Reworking a nanobody against LsrG, change by change

One arginine stands out on this patch of the target. Most of the charged residues around it are acidic, so it offers a rare positive charge to a binder that can place a negative one opposite. Beside it lie a few aromatic and aliphatic side chains and the exposed edge of a strand, whose backbone is free to form hydrogen bonds. The target is LsrG, a bacterial enzyme that helps break down the quorum-sensing signal autoinducer 2. The binder is a nanobody, a single antibody domain that makes contact mainly through three loops, CDR1, CDR2 and CDR3. Structures and outcomes alike are computed from models and interface scores; nothing here was measured in a laboratory.

Target sequence: MYVVTVVFQVKPANAADFRASVLAQAQNSLQREPACKRFDVCFDPQSPERVFLYELYDDRAAFDAHTQTEHFAQFSAAVEGWVEDKTLSFWHLD
Starting nanobody: QVQLQESGGGTVQPGGSLKLSCSAAPEIIYAALAMGWFRQAPGQEREFVAGIRWARGITYYADSVKGRFTISRDNAMNAVYLQMNSVKAEDTAVYYCAAGSRSREDYSAEEFSYWGQGTQVTVSS

Here is the predicted structure of the unmutated complex.
């Protein structure tokens, strides 16, 4: 299976709005993408501006399809001005 | 692995036009906050040309190209374009496509983690 991990650093002033948006995106992926098997959203309890995602897809093609969804595009546009840094890593789950 | 690939380079006359394309793998698009074009002439440091915030399409330009070059994106194709109009001899360079995961509004090369191999543009009469 294909794993994507993301660490966001967001502007402190936008941390609450980002939290709402990223939780909605997680629900959209799980509800609308049959090949998205897991989408965990984790918050740093000491730094509300730091957010970790664990995303699990059937394969690379399922991740490629995720990046083309309207809900991903809407999420990305909504949060773009709030994000200071975004770090990705890619893995295989055997 | 992760890949950016430029195309569309070539020779063009002064005052002419040329369109550069850059295709990105989906993981680049998912990672990127911004994409852009840099260029490097022989004996020069790599310089910023144009940038675009991926999600909202907000564009930025170096002063030397404002009004002549246009950056754009195509979400369906995972592509970024540079339309070069009214080209000048000083536009001769290798043009690099780049993608970055940081939001530091100075558009320095250090903000860009992913780079293409470059495509040559030559302006000659």
């Amino acid at each position: 299976m294909y794993v994507v991990t993301v660490v966001f650093q967001v502007k402190p002033a936008n941390a609450a709005d980002f939290r709402a948006s990223v939780l909605a995106q997680a629900q959209n992926s799980l509800q609308r993408e049959p090949a998205c098997k897991r989408f965990d959203v984790c918050f740093d309890p000491q730094s509300p501006e730091r957010v970790f995602l664990y995303e699990l897809y059937d394969d690379r093609a399922a991740f490629d399809a995720h990046t083309q969804t309207e809900h991903f595009a809407q999420f990305s546009a909504a949060v773009e001005g709030w994000v200071e840094d975004k770090t990705l890593s890619f893995w295989h789950l055997d | 692995q992760v890949q950016l690939q430029e195309s569309g380079g070539g020779t063009v006359q002064p005052g002419g036009s040329l369109k550069l394309s850059c295709s990105a793998a989906p993981e680049i698009i998912y990672a990127a906050l911004a994409m852009g074009w840099f260029r490097q002439a022989p004996g020069q440091e790599r310089e910023f040309v144009a940038g675009i915030r991926w999600a909202r399409g907000i564009t930025y330009y170096a002063d030397s190209v404002k009004g002549r070059f246009t950056i754009s994106r195509d979400n369906a194709m995972n592509a970024v374009y540079l339309q070069m109009n009214s080209v000048k001899a000083e536009d001769t360079a290798v043009y690099y496509c780049a993608a970055g995961s940081r939001s530091r509004e100075d558009y320095s090369a250090e903000e860009f983690s992913y780079w293409g191999q470059g495509t040559q543009v030559t302006v000659s009469s």

Residues are numbered sequentially along each chain, not by an antibody scheme. The arginine is Arg60 of the target. In the starting model, Glu27 of the nanobody's CDR1 forms a salt bridge with it, while Tyr30 reaches into the neighboring greasy patch. CDR2 lies along the target helix that carries Ser76, Ala77 and Glu80, and CDR3 runs beside the strand from Glu84 to Lys86. Each trial below is compared with the parent sequence, meaning the best design so far.

Trial 1 makes Glu27Gln/Trp54Lys, and it ranks far worse than the parent sequence, which stays in place. Before the change, Glu27 pairs with target Arg60 and touches Phe90, while Trp54 in CDR2 only grazes Glu80. Afterwards the model settles on no reliable arrangement, so the new contacts cannot be read. A likely contributor is the loss of charge at position 27, since neutral Gln cannot form a salt bridge with Arg60, but the two changes are not separated.

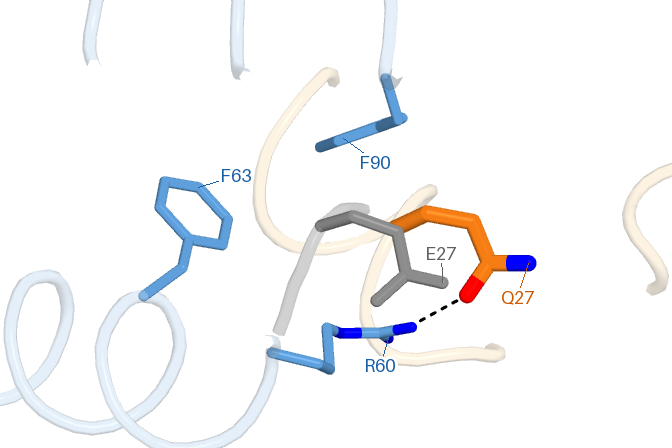
Close-up of Glu27Gln with target residues Arg60, Phe63 and Phe90; the old side chain is gray, the new one orange and the target blue. Here and below, any dashes link polar atoms that lie close in one sampled model; the discussion ignores those that don't recur across predictions.

Trial 2 makes Arg53Gly/Arg56Ser in CDR2 and Ser103Asn in CDR3. It ranks better and becomes the parent sequence. Arg53 had rested against target Glu80, and Gly53 now makes only slight contact there. Arg56 had used its side chain to hydrogen-bond the backbone of Ala77; Ser56 instead bonds Glu80 through both its backbone and its side chain. Asn103 keeps the backbone pairing with Glu84. In CDR1, Tyr30 trades a hydrogen bond to Glu55 for one to Asp64 and gains contact with Phe90. Smaller CDR2 side chains may let the loop sit more comfortably, though no single change can claim the gain.

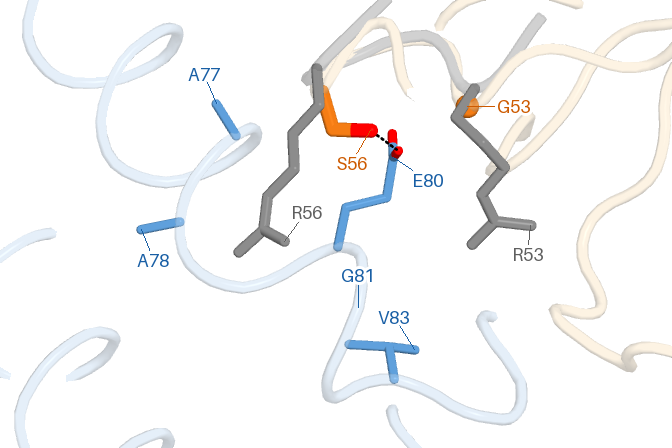
Close-up of Arg56Ser and Arg53Gly with target residues Ala77, Ala78, Glu80, Gly81 and Val83.

Trial 3 combines Ala32Asp/Gly53Leu/Arg102His. Predicted binding is far weaker, and the parent sequence is kept. Ala32 had no steady contact, Gly53 touched Glu80 lightly, and Arg102 in CDR3 did the same with Glu84 and Asp85. None of the replacements can be placed with confidence. Trading Arg102 for His probably weakens a positive charge that suits those two acids, but any of the three changes could be responsible.

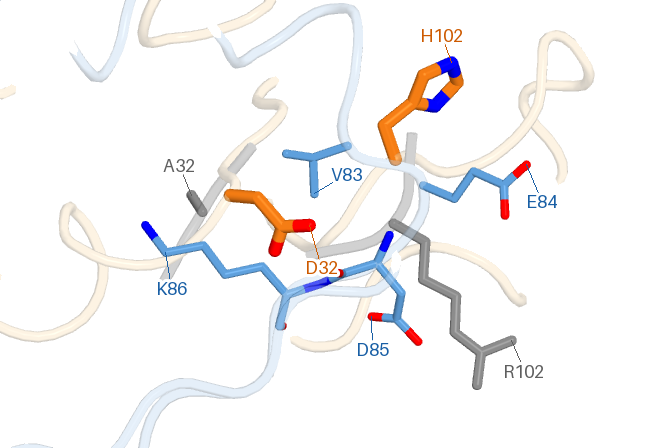
Close-up of Ala32Asp and Arg102His, laid onto the earlier design's pose, with target residues Val83, Glu84, Asp85 and Lys86.

Trial 4 tests Ser101Met alone, and it ranks far worse; the parent sequence does not change. Ser101 sits in CDR3 beside the strand, where its backbone pairs with that of target Lys86 and its side chain adds a hydrogen bond to the same backbone. With Met the model finds no dependable pose. The likely problem is size: a long side chain is hard to fit where a small one lay close to the strand.

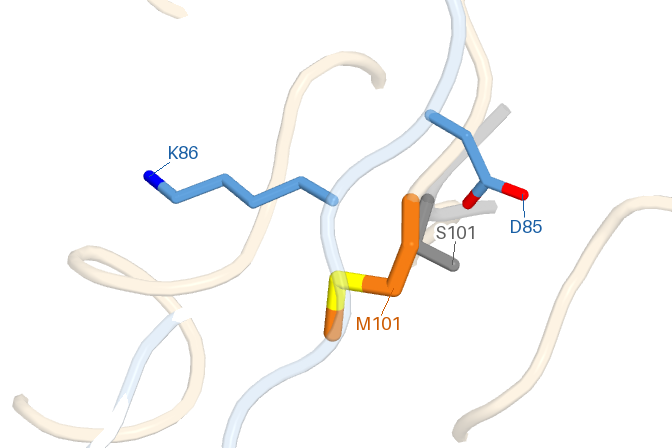
Close-up of Ser101Met with target residues Asp85 and Lys86.

Trial 5 is Glu27Asp, which shortens the side chain but keeps its negative charge. The modelled interaction gets stronger, and the change is carried forward. Glu27 had a salt bridge with target Arg60; Asp27 has it too and also touches Phe90. The shorter acid may simply fit better between the arginine and the aromatic ring.

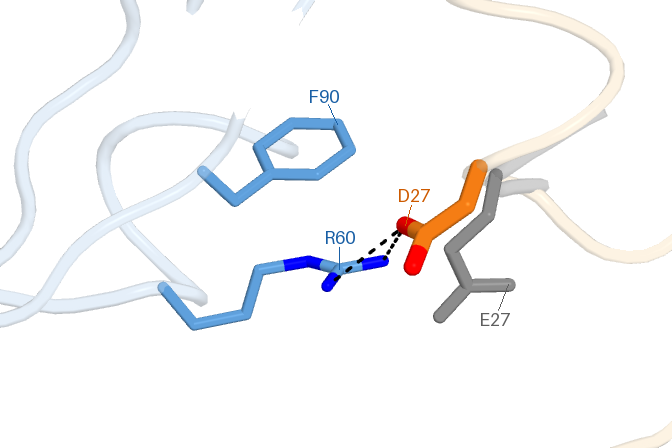
Close-up of Glu27Asp with target residues Arg60 and Phe90.

Trial 6 pairs Gly53Asn/Arg102Asn and ranks far worse, so the parent sequence stands. Gly53 had only a light contact with target Glu80, while Arg102 lay against Asp85. Neither Asn can be placed reliably. At position 102, a neutral side chain gives up the attraction to Asp85, which may matter, but this trial cannot tell that effect from the one at position 53.

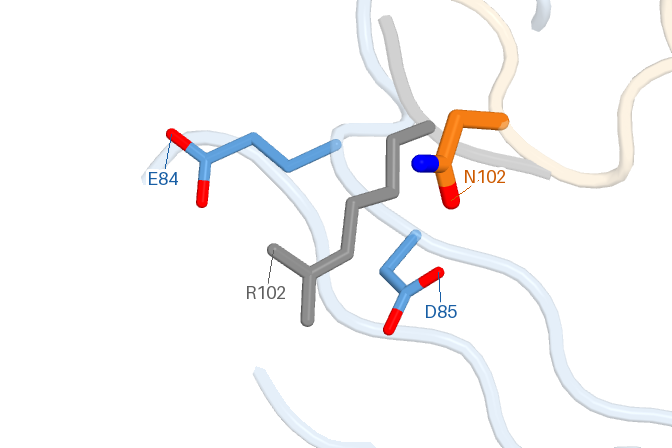
Close-up of Arg102Asn with target residues Glu84 and Asp85.

Trial 7 makes three changes in CDR1, Pro26Glu/Asp27Glu/Ala31Thr. It ranks worse, though not drastically, and is set aside. Pro26 had only brushed target Arg60; Glu26 now takes over the salt bridge, leaving Glu27 with no steady contact. Residue 31 touches Lys86 and Leu88 lightly both before and after. The new pairing brings Glu26 close to Asp64, and repulsion between the two negative charges may offset what the salt bridge offers.

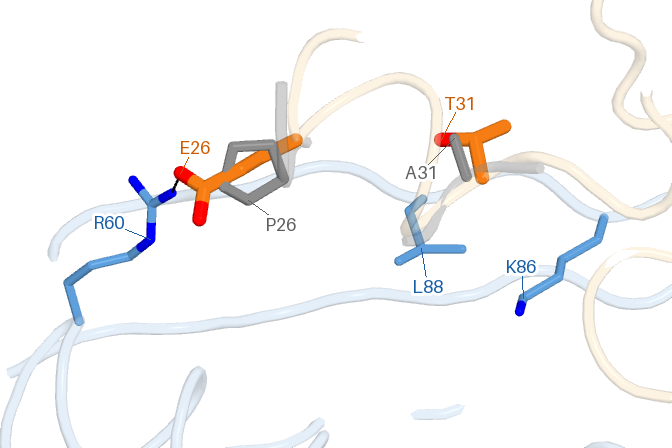
Close-up of Ala31Thr and Pro26Glu with target residues Arg60, Lys86 and Leu88.

Trial 8 tests Gly53Asn by itself. It ranks far worse, and the parent sequence remains. This one change is therefore enough to spoil the prediction, so trial 6 says little about Arg102. Gly53 makes only slight contact with target Glu80, and with Asn the pose is no longer dependable. Asn probably adds bulk near Glu80 without the positive charge that the original Arg53 brought.

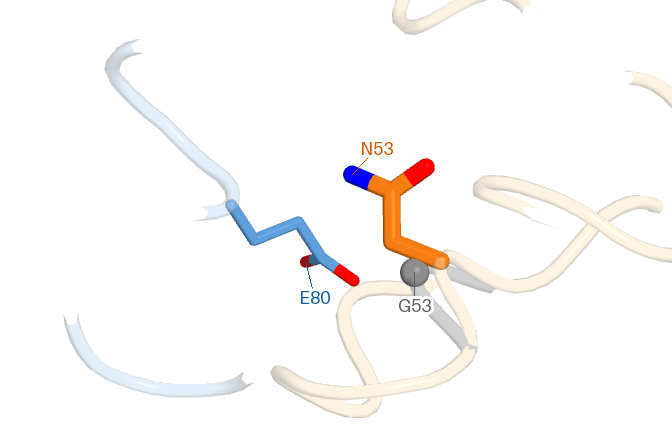
Close-up of Gly53Asn with target residue Glu80.

Trial 9 is Glu105Asp in CDR3. It ranks better and becomes the parent sequence. Glu105 had no steady contact with the target, whereas Asp105 forms a salt bridge with target Lys11. The attraction of opposite charges is a reasonable explanation, with the shorter acid apparently better placed to use it.

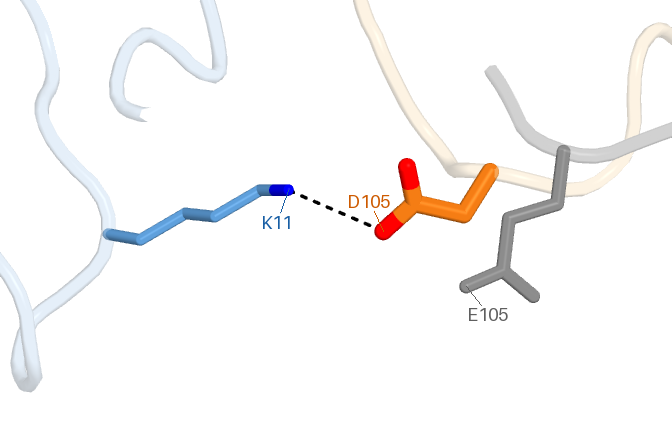
Close-up of Glu105Asp with target residue Lys11.

Trial 10 joins Ala34Ile/Glu111Asp, and predicted binding is stronger, so both changes are kept. Neither residue touches the target before or after. What differs is Asn103, whose side chain now hydrogen-bonds the backbone of target Glu80 and Val83. The effect may be an indirect one on the loops, but the contacts do not show how it arises or which change matters.

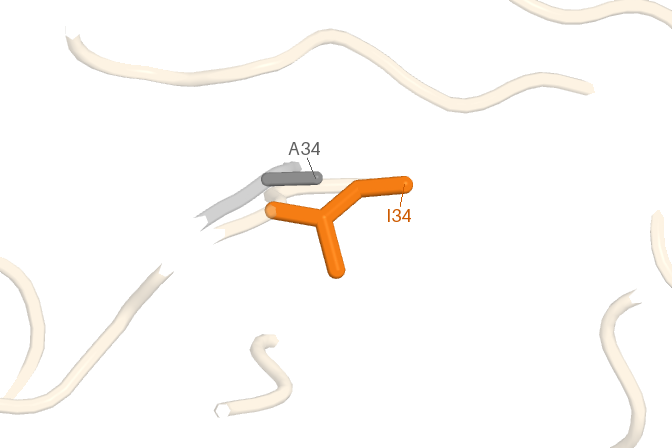
Close-up of Ala34Ile; no target residue is close enough to be drawn.

Trial 11 makes Asp27Thr/Tyr30Phe in CDR1 and ranks far worse; the parent sequence holds. Asp27 had its salt bridge with target Arg60, and Tyr30 rested on Phe63, Thr67 and Phe90 while hydrogen-bonding Asp64 and Thr67. Now Thr27 reaches Arg60 only through its backbone, and Phe30 has no steady contact. The whole pose shifts: Ile29 moves onto Phe63 and Phe90, while Leu33 leaves Val83 and Lys86. Losing a charge and a hydroxyl together is a plausible cause, but their shares are unknown.

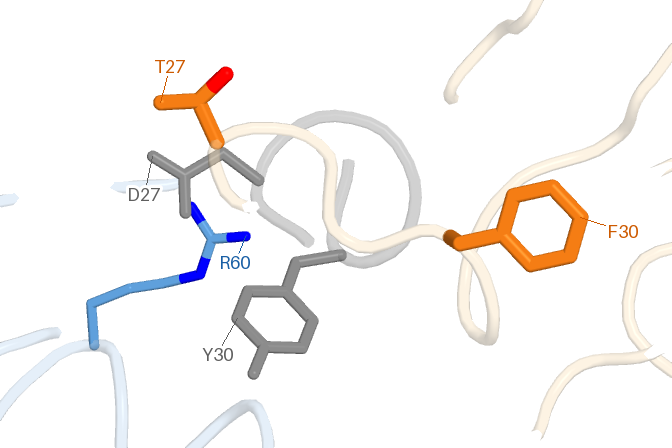
Close-up of Tyr30Phe and Asp27Thr, with the old binder laid onto the new pose, and target residue Arg60.

Trial 12 is Ala32Lys, and the modelled interaction gets much weaker. The parent sequence is unchanged. Ala32 had used its backbone to hydrogen-bond target Lys86; Lys32 barely meets that residue. Nearby, Asp27 loses its salt bridge with Arg60, and Tyr30 loses Asp64 and Phe90. New contacts from Ala31 to Leu88 and from Ser101 to Asp85 do not compensate. The change probably disturbs how CDR1 is held.

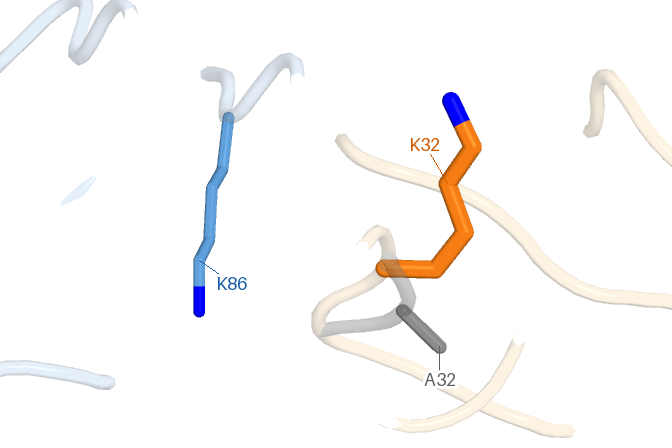
Close-up of Ala32Lys with target residue Lys86.

Trial 13 is Gly100Ser in CDR3. It ranks about level with the parent sequence and is not adopted. Residue 100 has no steady contact in either version. Asn103 loses its hydrogen bond to the backbone of target Val83, a loss that seems to cost little in the prediction.

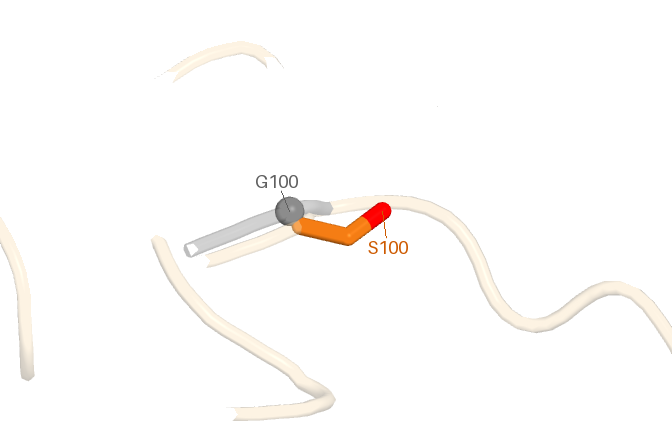
Close-up of Gly100Ser; no target residue is close enough to be drawn.

Trial 14 is Ser101Ala, and it makes essentially no difference, so the parent sequence is retained. Ala101 keeps the backbone pairing with target Lys86, and its methyl group rests on that residue in place of the serine's side-chain hydrogen bond. That bond therefore appears dispensable, which fits the view that size was the trouble with Met in trial 4.

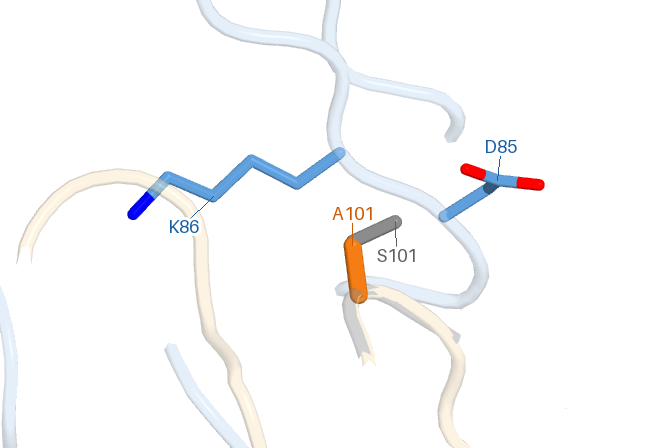
Close-up of Ser101Ala with target residues Asp85 and Lys86.

Trial 15 combines Tyr30Phe/Ser101Glu/Arg102Ala and ranks far worse, leaving the parent sequence as it was. Phe30 again has no steady contact. Glu101 loses the backbone pairing with target Lys86, and Ala102 cannot form the salt bridge that Arg102 made with Asp85. The pose shifts, and Leu33 leaves Val83 and Lys86. Losing the positive charge opposite Asp85 probably hurts, but three changes are entangled here.

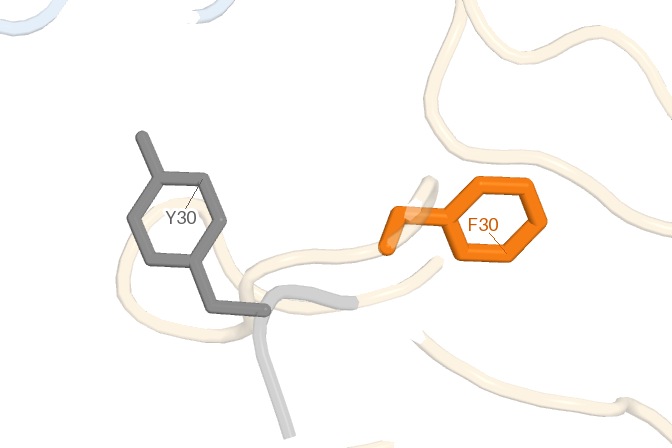
Close-up of Tyr30Phe, with the old binder laid onto the new pose; no target residue is close enough to be drawn.

Trial 16 is Ala32Gly. It ranks far worse, and the parent sequence is not replaced. Ala32 had its backbone hydrogen bond to target Lys86, but with Gly no trustworthy pose emerges. Glycine's extra flexibility may leave this part of CDR1 less well held.

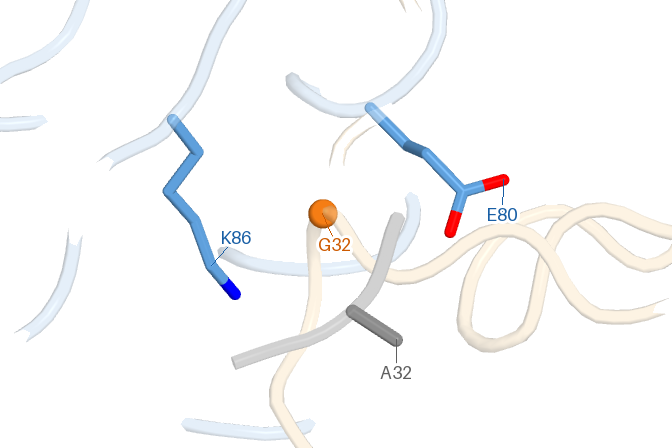
Close-up of Ala32Gly, laid onto the earlier design's pose, with target residues Glu80 and Lys86.

The overall best is the design from trial 10, which ranks far better than the start. It carries Glu27Asp, Ala34Ile, Arg53Gly, Arg56Ser, Ser103Asn, Glu105Asp and Glu111Asp.

Final nanobody: QVQLQESGGGTVQPGGSLKLSCSAAPDIIYAALIMGWFRQAPGQEREFVAGIGWASGITYYADSVKGRFTISRDNAMNAVYLQMNSVKAEDTAVYYCAAGSRNRDDYSAEDFSYWGQGTQVTVSS

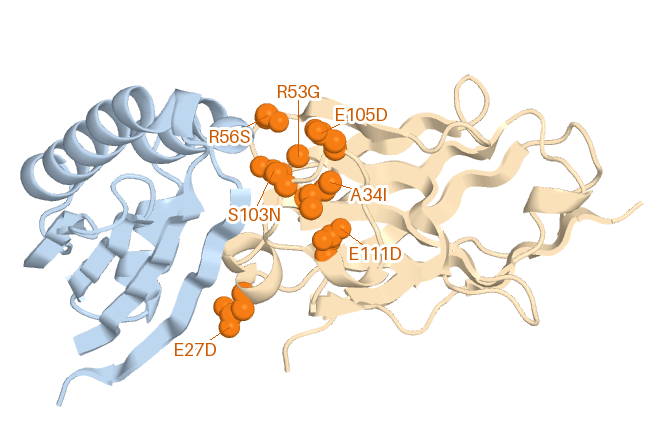
The whole final complex, with the target pale blue, the binder pale orange and the side chains that differ from the start shown as orange spheres.

What does this target want from a binder? In CDR1, the predictions favor a short acid at position 27, facing target Arg60 and Phe90. They also favor Tyr at 30, which combines an aromatic ring for Phe63 and Phe90 with a hydroxyl among polar neighbors, although Phe was tried there only alongside other changes. Position 32 is best left as Ala: Gly and Lys each fail alone, and Asp fails in company. Leu33, never varied, supplies greasy contact with Val83 and Lys86.

In CDR2, Gly at 53 is favored over Asn, and Ser56 bonds well with Glu80, though its own share of the gain was never isolated. In CDR3, position 101 calls for a small side chain that preserves the backbone pairing with Lys86; Ser and Ala serve about equally. A positive charge at 102 suits Asp85, but its replacements were always tested with other changes. Asn103 adds hydrogen bonds to the target's backbone, and an acid at 105 may reach Lys11, though that contact is not among the confident ones in the final model.

The predictions advise against bulk at 53 or 101, loss of the negative charge at 27, and a new acid close to Asp64. Whether any of these designs truly binds remains unknown.